Interviewer: The target is a bacterial DM13 domain-containing protein, with this sequence: MNCKTILASLTALVIAATSSIAQDSHKSGPFQGPKANKGSVTHTTQDGKSTLTLSDDFVPPQTPDPHWQVVDSNGKTYLLDRLMTKSQKVKKSIVVPEYVPDIAKVQIWCAFAETNLGEAAFDHPVK

The starting nanobody is: EVQLVESGGGVVQPGGSLRLSCAASGFTFSDYDMYWYRQAAGIERELIASILVDGYTLYVDSVKGRFTISRDNSENTMYLQMNSLRAEDTGLYYCAALDDEDDYFSEDYLYWGQGTLVTVSS

Computed backbone of the complex, before any changes:
């Protein structure tokens, strides 16, 4: 009756193949324009979902019918959802529709006056 | 109580000019963004011009270059100078004010005047 358990130390070399679900995050330059001229926007891609988020120091213009608008790397514009800033749960984020191929700039657009109130540019188009 | 009273409407020939006034009372005028709307017969009321508390102005394309919105905070009065008037400018013109305590623009949060009639006809 001799049970001797020899504990062999297995030094497993774990080659961690990091399959990263990359959360890709890029911050724009500052907003510049006549009415939207503070703060910045961050683009985040996670699981193929493209999101834009306004910085905490962004000041929304109180103009009629403000919208998110984006400009792609080819200069094509895409008018997006209304900019919503009212309530205790201020929504400073939008999901970018899949039909937008990439984003070079984010604009705050006044649809009533058909004018750009301010824009923030990325150093390189983001997607 | 908030009151907005428009005046200066009338009958004018095409190419003519009118100056509308909006006299405000019952609030701190300089704290309010101000607006001009118009309503033609059978059409919904439309926003045509805005002047913000900092004096920044916005116009729809149909009136750009012909209409000028302005404000005089010392007189609690907003103006609309209308030049090169056209038949399609005929309608009831309203002033409106957005409370400075709102977080965003909404027509549901506007105070309204009674309107002044502008008729452009030969």
């Amino acid at each position: 009756m001799n049970c001797k358990t020899i504990l062999a130390s297995l030094t497993a070399l774990v080659i961690a193949a990091t399959s990263s679900i990359a959360q890709d995050s890029h911050k724009s330059g500052p907003f510049q324009g006549p009415k939207a001229n503070k703060g910045s926007v961050t683009h985040t891609t996670q699981d193929g979902k493209s999101t834009l988020t306004l910085s905490d120091d962004f000041v929304p213009p109180q103009t009629p019918d403000p919208h998110w608008q984006v400009v792609d790397s080819n200069g094509k514009t895409y008018l997006l959802d209304r900019l919503m800033t009212k309530s205790q749960k201020v929504k400073k984020s939008i999901v970018v529709p899949e039909y937008v191929p990439d984003i070079a700039k984010v604009q705050i657009w006044c649809a009533f006056a058909e004018t750009n109130l301010g824009e923030a540019a990325f150093d390189h188009p983001v997607k | 109580e908030v009151q907005l009273v428009e005046s200066g409407g009338g009958v004018v020939q095409p190419g003519g000019s009118l100056r509308l006034s909006c006299a405000a009372s019952g609030f701190t005028f300089s704290d309010y963004d101000m607006y001009w709307y118009r309503q033609a017969a059978g059409i919904e009321r439309e926003l045509i011009a805005s002047i913000l508390v900092d004096g920044y102005t916005l116009y729809v394309d149909s009136v750009k270059g012909r209409f000028t919105i302005s404000r005089d905070n010392s007189e609690n009065t907003m103006y609309l100078q209308m030049n090169s008037l056209r038949a399609e400018d005929t309608g009831l013109y309203y002033c409106a004010a957005l409370d400075d305590e709102d977080d965003y623009f909404s027509e549901d949060y506007l105070y309204w005047g009674q309107g002044t009639l502008v008729t452009v006809s030969s």

Where do they meet?

Designer: The nanobody's CDR2 and framework cover target Pro34, Lys35, Thr63, Pro64, Phe112 and Ala113, while CDR3 reaches target Pro64 and Lys86. Numbering is sequential along each chain, without an antibody scheme. All structures and effects on binding here are computed, not measured.

Interviewer: What does p.Phe105Lys do in the nanobody's CDR3?

Designer: Predicted affinity falls sharply. Phe105 rests against target Pro64, and with lysine no reliable pose emerges. A flexible, charged side chain is probably a poor substitute for an aromatic ring against proline. The starting design remains the running best.

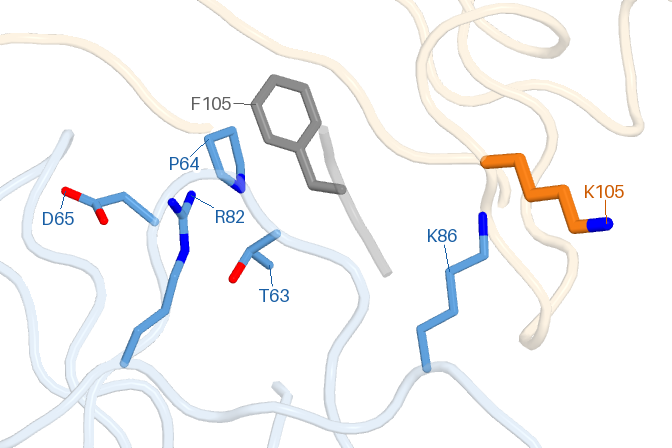
The p.Phe105Lys mutant is overlaid on the earlier pose near target Pro64, with the old side chain gray, the new one orange and target residues blue. These views use one predicted model apiece and draw its polar contacts as dashes; the text goes by what most predictions agree on, which may be fewer bonds.

Interviewer: And next door, p.Tyr104Val?

Designer: It ranks far lower than the start. Tyr104 lies against target Lys86, whereas the mutant cannot be placed with confidence. Valine may be too short to reach the target.

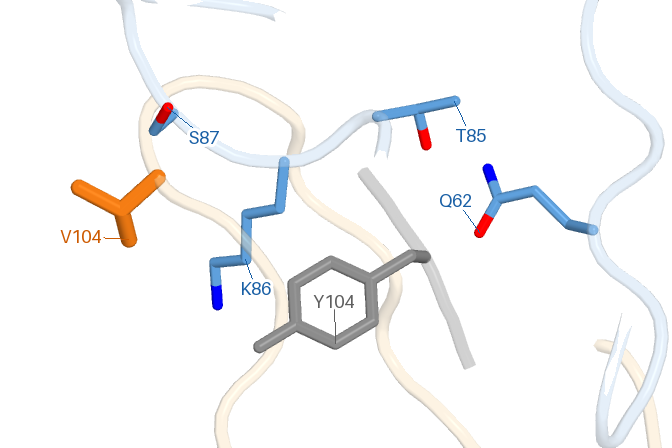
The p.Tyr104Val mutant is laid onto the earlier pose beside target Gln62 and Lys86.

Interviewer: What about p.Tyr56Phe in CDR2, with p.Asp99Gln and p.Asp100Thr in CDR3?

Designer: Predicted binding is improved, and all three enter the running best. Phe56 keeps tyrosine's contacts with target Pro34 and Lys35 and adds Leu117. Neither aspartate has a steady partner, but Thr100 meets target Gln62 and Gln99 grazes it. The pose shifts, and binder Leu58 gains target Thr115. Shedding a hydroxyl and two negative charges may allow closer packing, though no single mutation can take the credit.

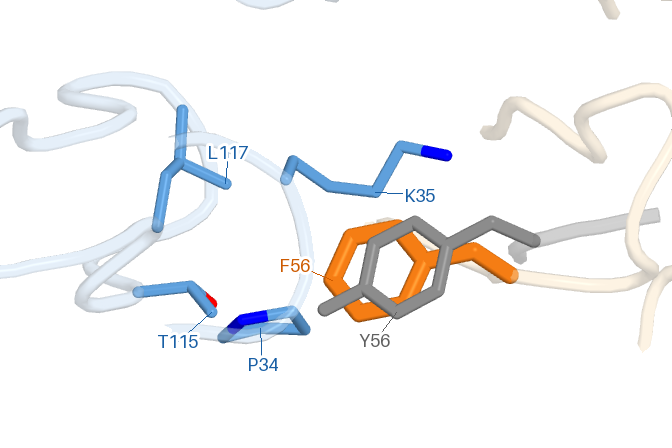
The p.Tyr56Phe mutation is shown with target Pro34, Lys35 and Leu117.

Interviewer: How does p.Leu58Trp fare in CDR2?

Designer: It is computed to be strongly unfavorable. Leu58 nestles among target Thr63, Cys110, Phe112, Ala113 and Thr115. Tryptophan leaves the pose uncertain, plausibly because its double ring does not fit a space that suits leucine.

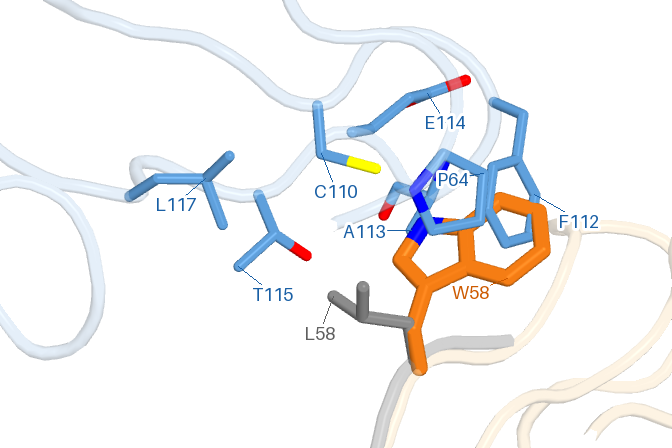
The p.Leu58Trp mutant is overlaid on the earlier pose among target Cys110, Phe112, Ala113 and Thr115.

Interviewer: Suppose p.Tyr35Met, p.Leu52Glu and p.Leu98Asn come together, one in each CDR?

Designer: Predicted binding is essentially unchanged, so the running best stays. Leu52 only brushes target Lys35, Gln62 and Thr63, while Glu52 forms a salt bridge with that lysine. However, binder position 35 loses target Pro64, and position 98 its faint contact with target Gln62. Binder Leu58 and Phe105 also part from target Cys110 and Thr63, respectively. The gain and losses may cancel.

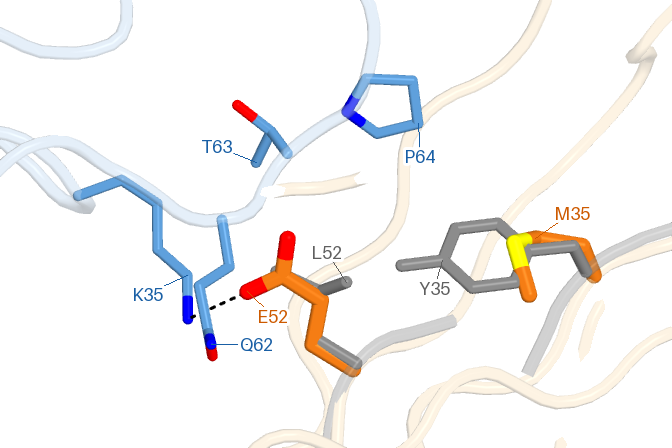
The p.Leu52Glu and p.Tyr35Met mutations appear with target Lys35, Gln62 and Pro64.

Interviewer: What of p.Leu52Arg with p.Gln99Asp and p.Thr100Glu?

Designer: That mutant ranks far below the running best, with no dependable pose. All three original residues touch target Gln62, at least lightly. Arginine might repel target Lys35, or the acids might disturb CDR3, but these effects cannot be separated.

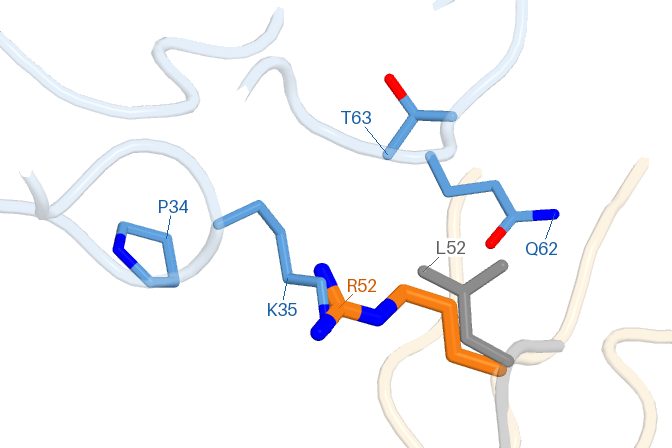
The p.Leu52Arg mutation is laid onto the earlier pose near target Lys35 and Gln62.

Interviewer: And p.Leu58Ala, p.Thr100Glu and p.Tyr104Arg together?

Designer: Predicted binding is greatly reduced. In the running best, Leu58 fills the patch around target Phe112, Thr100 meets target Gln62, and Tyr104 now lies against target Met84 and Gln88. The mutant's placement is unreliable. Alanine removes nonpolar bulk and the others add charge, so any could contribute.

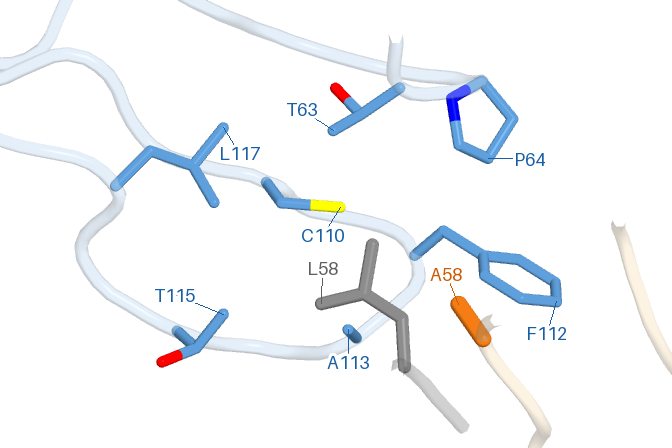
The p.Leu58Ala mutation is shown among target Thr63, Cys110, Phe112 and Thr115.

Interviewer: What happens with p.Asp108Glu in CDR3?

Designer: Predicted affinity falls steeply. Asp108 only skims target Lys86, and glutamate keeps its charge while adding one methylene, yet no convincing complex results. The contacts do not explain this.

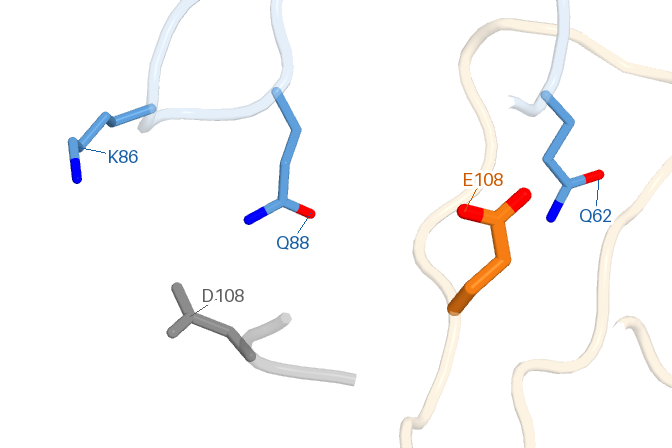
The p.Asp108Glu mutant is overlaid on the earlier pose near target Lys86 and Gln88.

Interviewer: How about p.Tyr35His, p.Phe56Gln and p.Gln99Thr?

Designer: The combination is computed to be highly unfavorable, and its pose is unresolved. Beforehand, Tyr35 touches target Pro64, Phe56 covers target Pro34, Lys35 and Leu117, and Gln99 grazes target Gln62. Polar glutamine may suit the phenylalanine's patch poorly, although that mutation is not isolated.

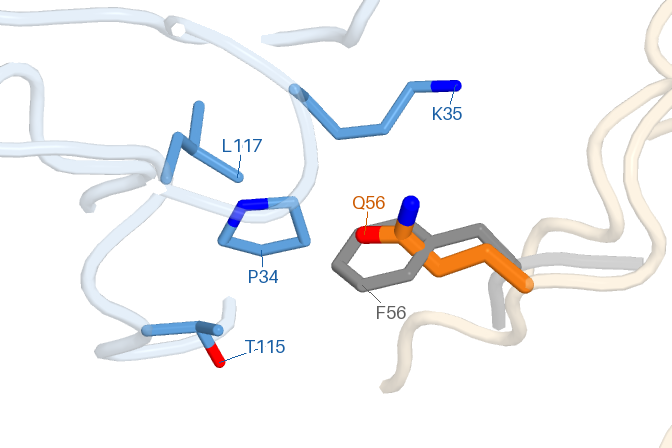
The p.Phe56Gln mutation is laid onto the earlier pose beside target Pro34, Lys35 and Leu117.

Interviewer: What does p.Leu52Ser do alone?

Designer: It ranks much lower. Leucine's light contacts with target Lys35, Gln62 and Thr63 give way to an uncertain pose. Since glutamate is tolerated here in one combination, serine may simply be too short, but such faint contacts explain little.

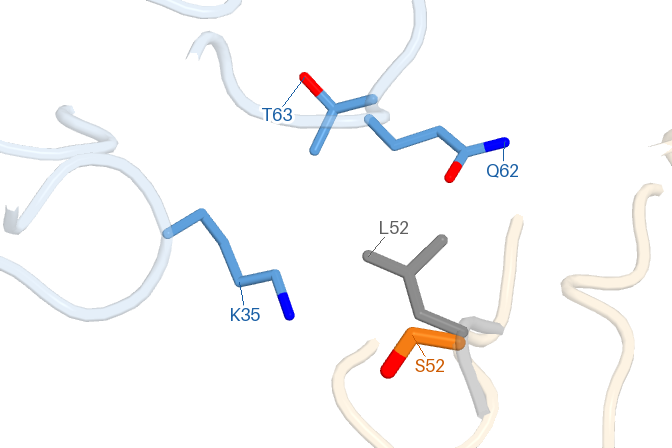
The p.Leu52Ser mutant is overlaid on the earlier pose near target Lys35, Gln62 and Thr63.

Interviewer: And p.Tyr104Ile?

Designer: There is a large fall in predicted affinity. Tyrosine spans target Met84 and Gln88, while isoleucine yields no trustworthy placement. Together with the valine mutant, this suggests that a branched aliphatic side chain cannot replace tyrosine's ring and reach.

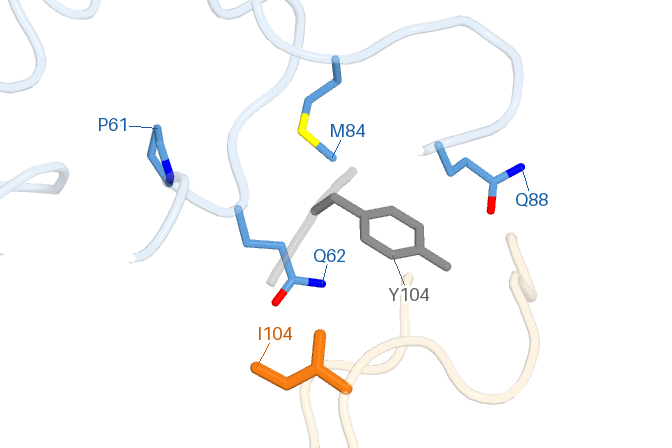
The p.Tyr104Ile mutant is laid onto the earlier pose beside target Met84 and Gln88.

Interviewer: Where does p.Phe56Met rank?

Designer: Far lower than the running best. Methionine keeps target Lys35 but loses Pro34 and Leu117, and binder Leu58 loses target Cys110 and Thr115. The flat ring seems to support its neighbor's packing as well as its own.

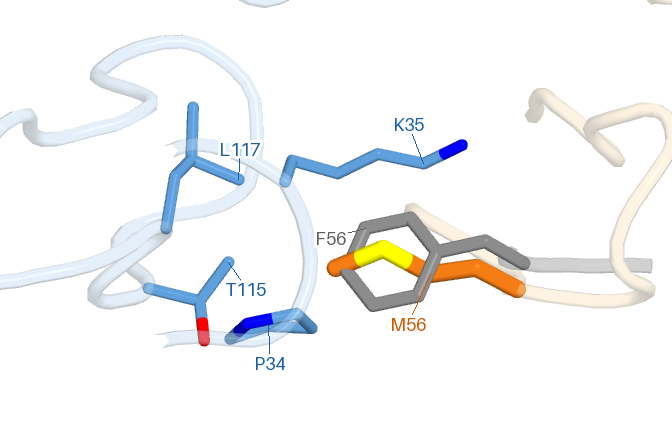
The p.Phe56Met mutation appears with target Pro34, Lys35, Thr115 and Leu117.

Interviewer: What if CDR2 takes p.Leu52Trp, p.Phe56Glu and p.Leu58Met?

Designer: Predicted binding is severely reduced, leaving the running best as it is. The original residues together stretch from target Lys35 to Phe112, and the mutant has no credible pose. Losing the ring at binder position 56 is a plausible cause, though either leucine replacement could matter too.

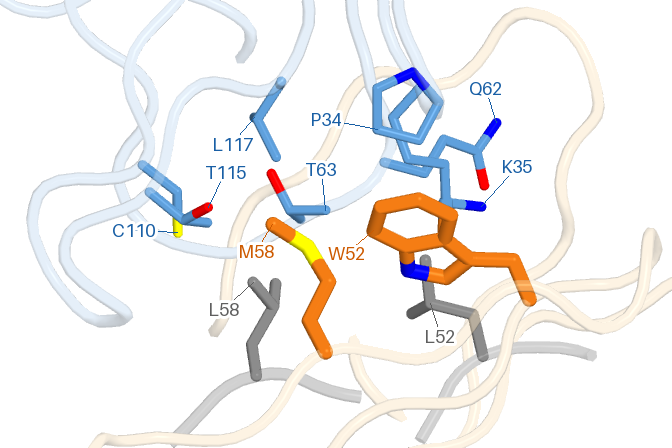
The p.Leu58Met and p.Leu52Trp mutations are shown with target Lys35, Thr63, Cys110 and Thr115.

Interviewer: How does p.Tyr109Gln fare in CDR3?

Designer: It ranks higher and joins the running best. Tyr109 leans on target Gln88, whereas glutamine has no steady target contact. The lost contact does not explain the gain, though a smaller side chain might let CDR3 settle more comfortably.

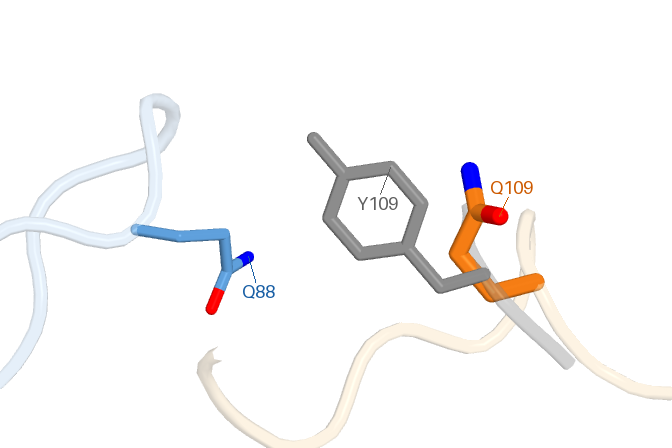
The p.Tyr109Gln mutation is shown with target Gln88.

Interviewer: And p.Asp103Val, in the same loop?

Designer: Predicted affinity rises, so valine is carried forward. A backbone hydrogen bond links Asp103 to target Gln62, while Val103 only brushes that residue. Removing a charge or changing the loop's preferred shape may outweigh the bond, but the contacts alone do not show why.

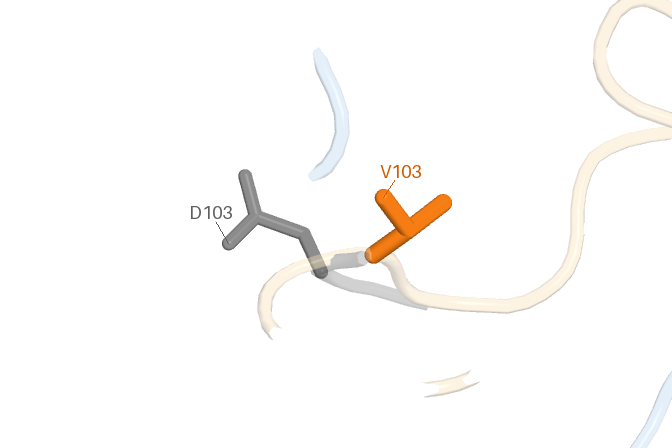
The p.Asp103Val mutation is shown with no target residue close enough to be drawn.

Interviewer: Which design is best overall?

Designer: The one carrying p.Tyr56Phe, p.Asp99Gln, p.Asp100Thr, p.Asp103Val and p.Tyr109Gln. It ranks far higher than the start and has a confidently predicted interface. Its sequence is: EVQLVESGGGVVQPGGSLRLSCAASGFTFSDYDMYWYRQAAGIERELIASILVDGFTLYVDSVKGRFTISRDNSENTMYLQMNSLRAEDTGLYYCAALQTEDVYFSEDQLYWGQGTLVTVSS

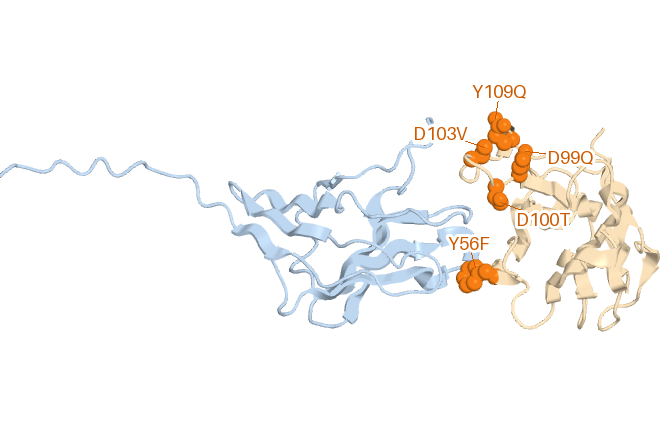
The final complex shows the target in pale blue and the binder in pale orange, with side chains that differ from the start as orange spheres.

Interviewer: So what does this target want from a binder?

Designer: The predictions favor closely fitted nonpolar packing. In CDR2, that means phenylalanine at 56 against target Pro34, Lys35 and Leu117, and leucine at 58 beside target Cys110 and Phe112. In CDR3, it means aromatic rings: Tyr104, which ends up on target Pro60, Gln62 and Met84, and Phe105 on target Thr63 and Pro64.

Around these, binder Tyr35 meets target Pro64. Binder Leu47 and Val60 cover target Phe112, binder Asp54 forms a salt bridge with target Lys35, and binder Lys64 hydrogen-bonds to the backbone of target Ala113, though no mutant tests those four.

The predictions also favor neutral residues at binder positions 99 and 100, at least alongside Phe56, with valine at 103 and glutamine at 109. They argue against replacing the rings at 56, 104 and 105 with nonaromatic side chains, putting tryptophan at 58, shrinking Leu52 to serine or lengthening Asp108 to glutamate.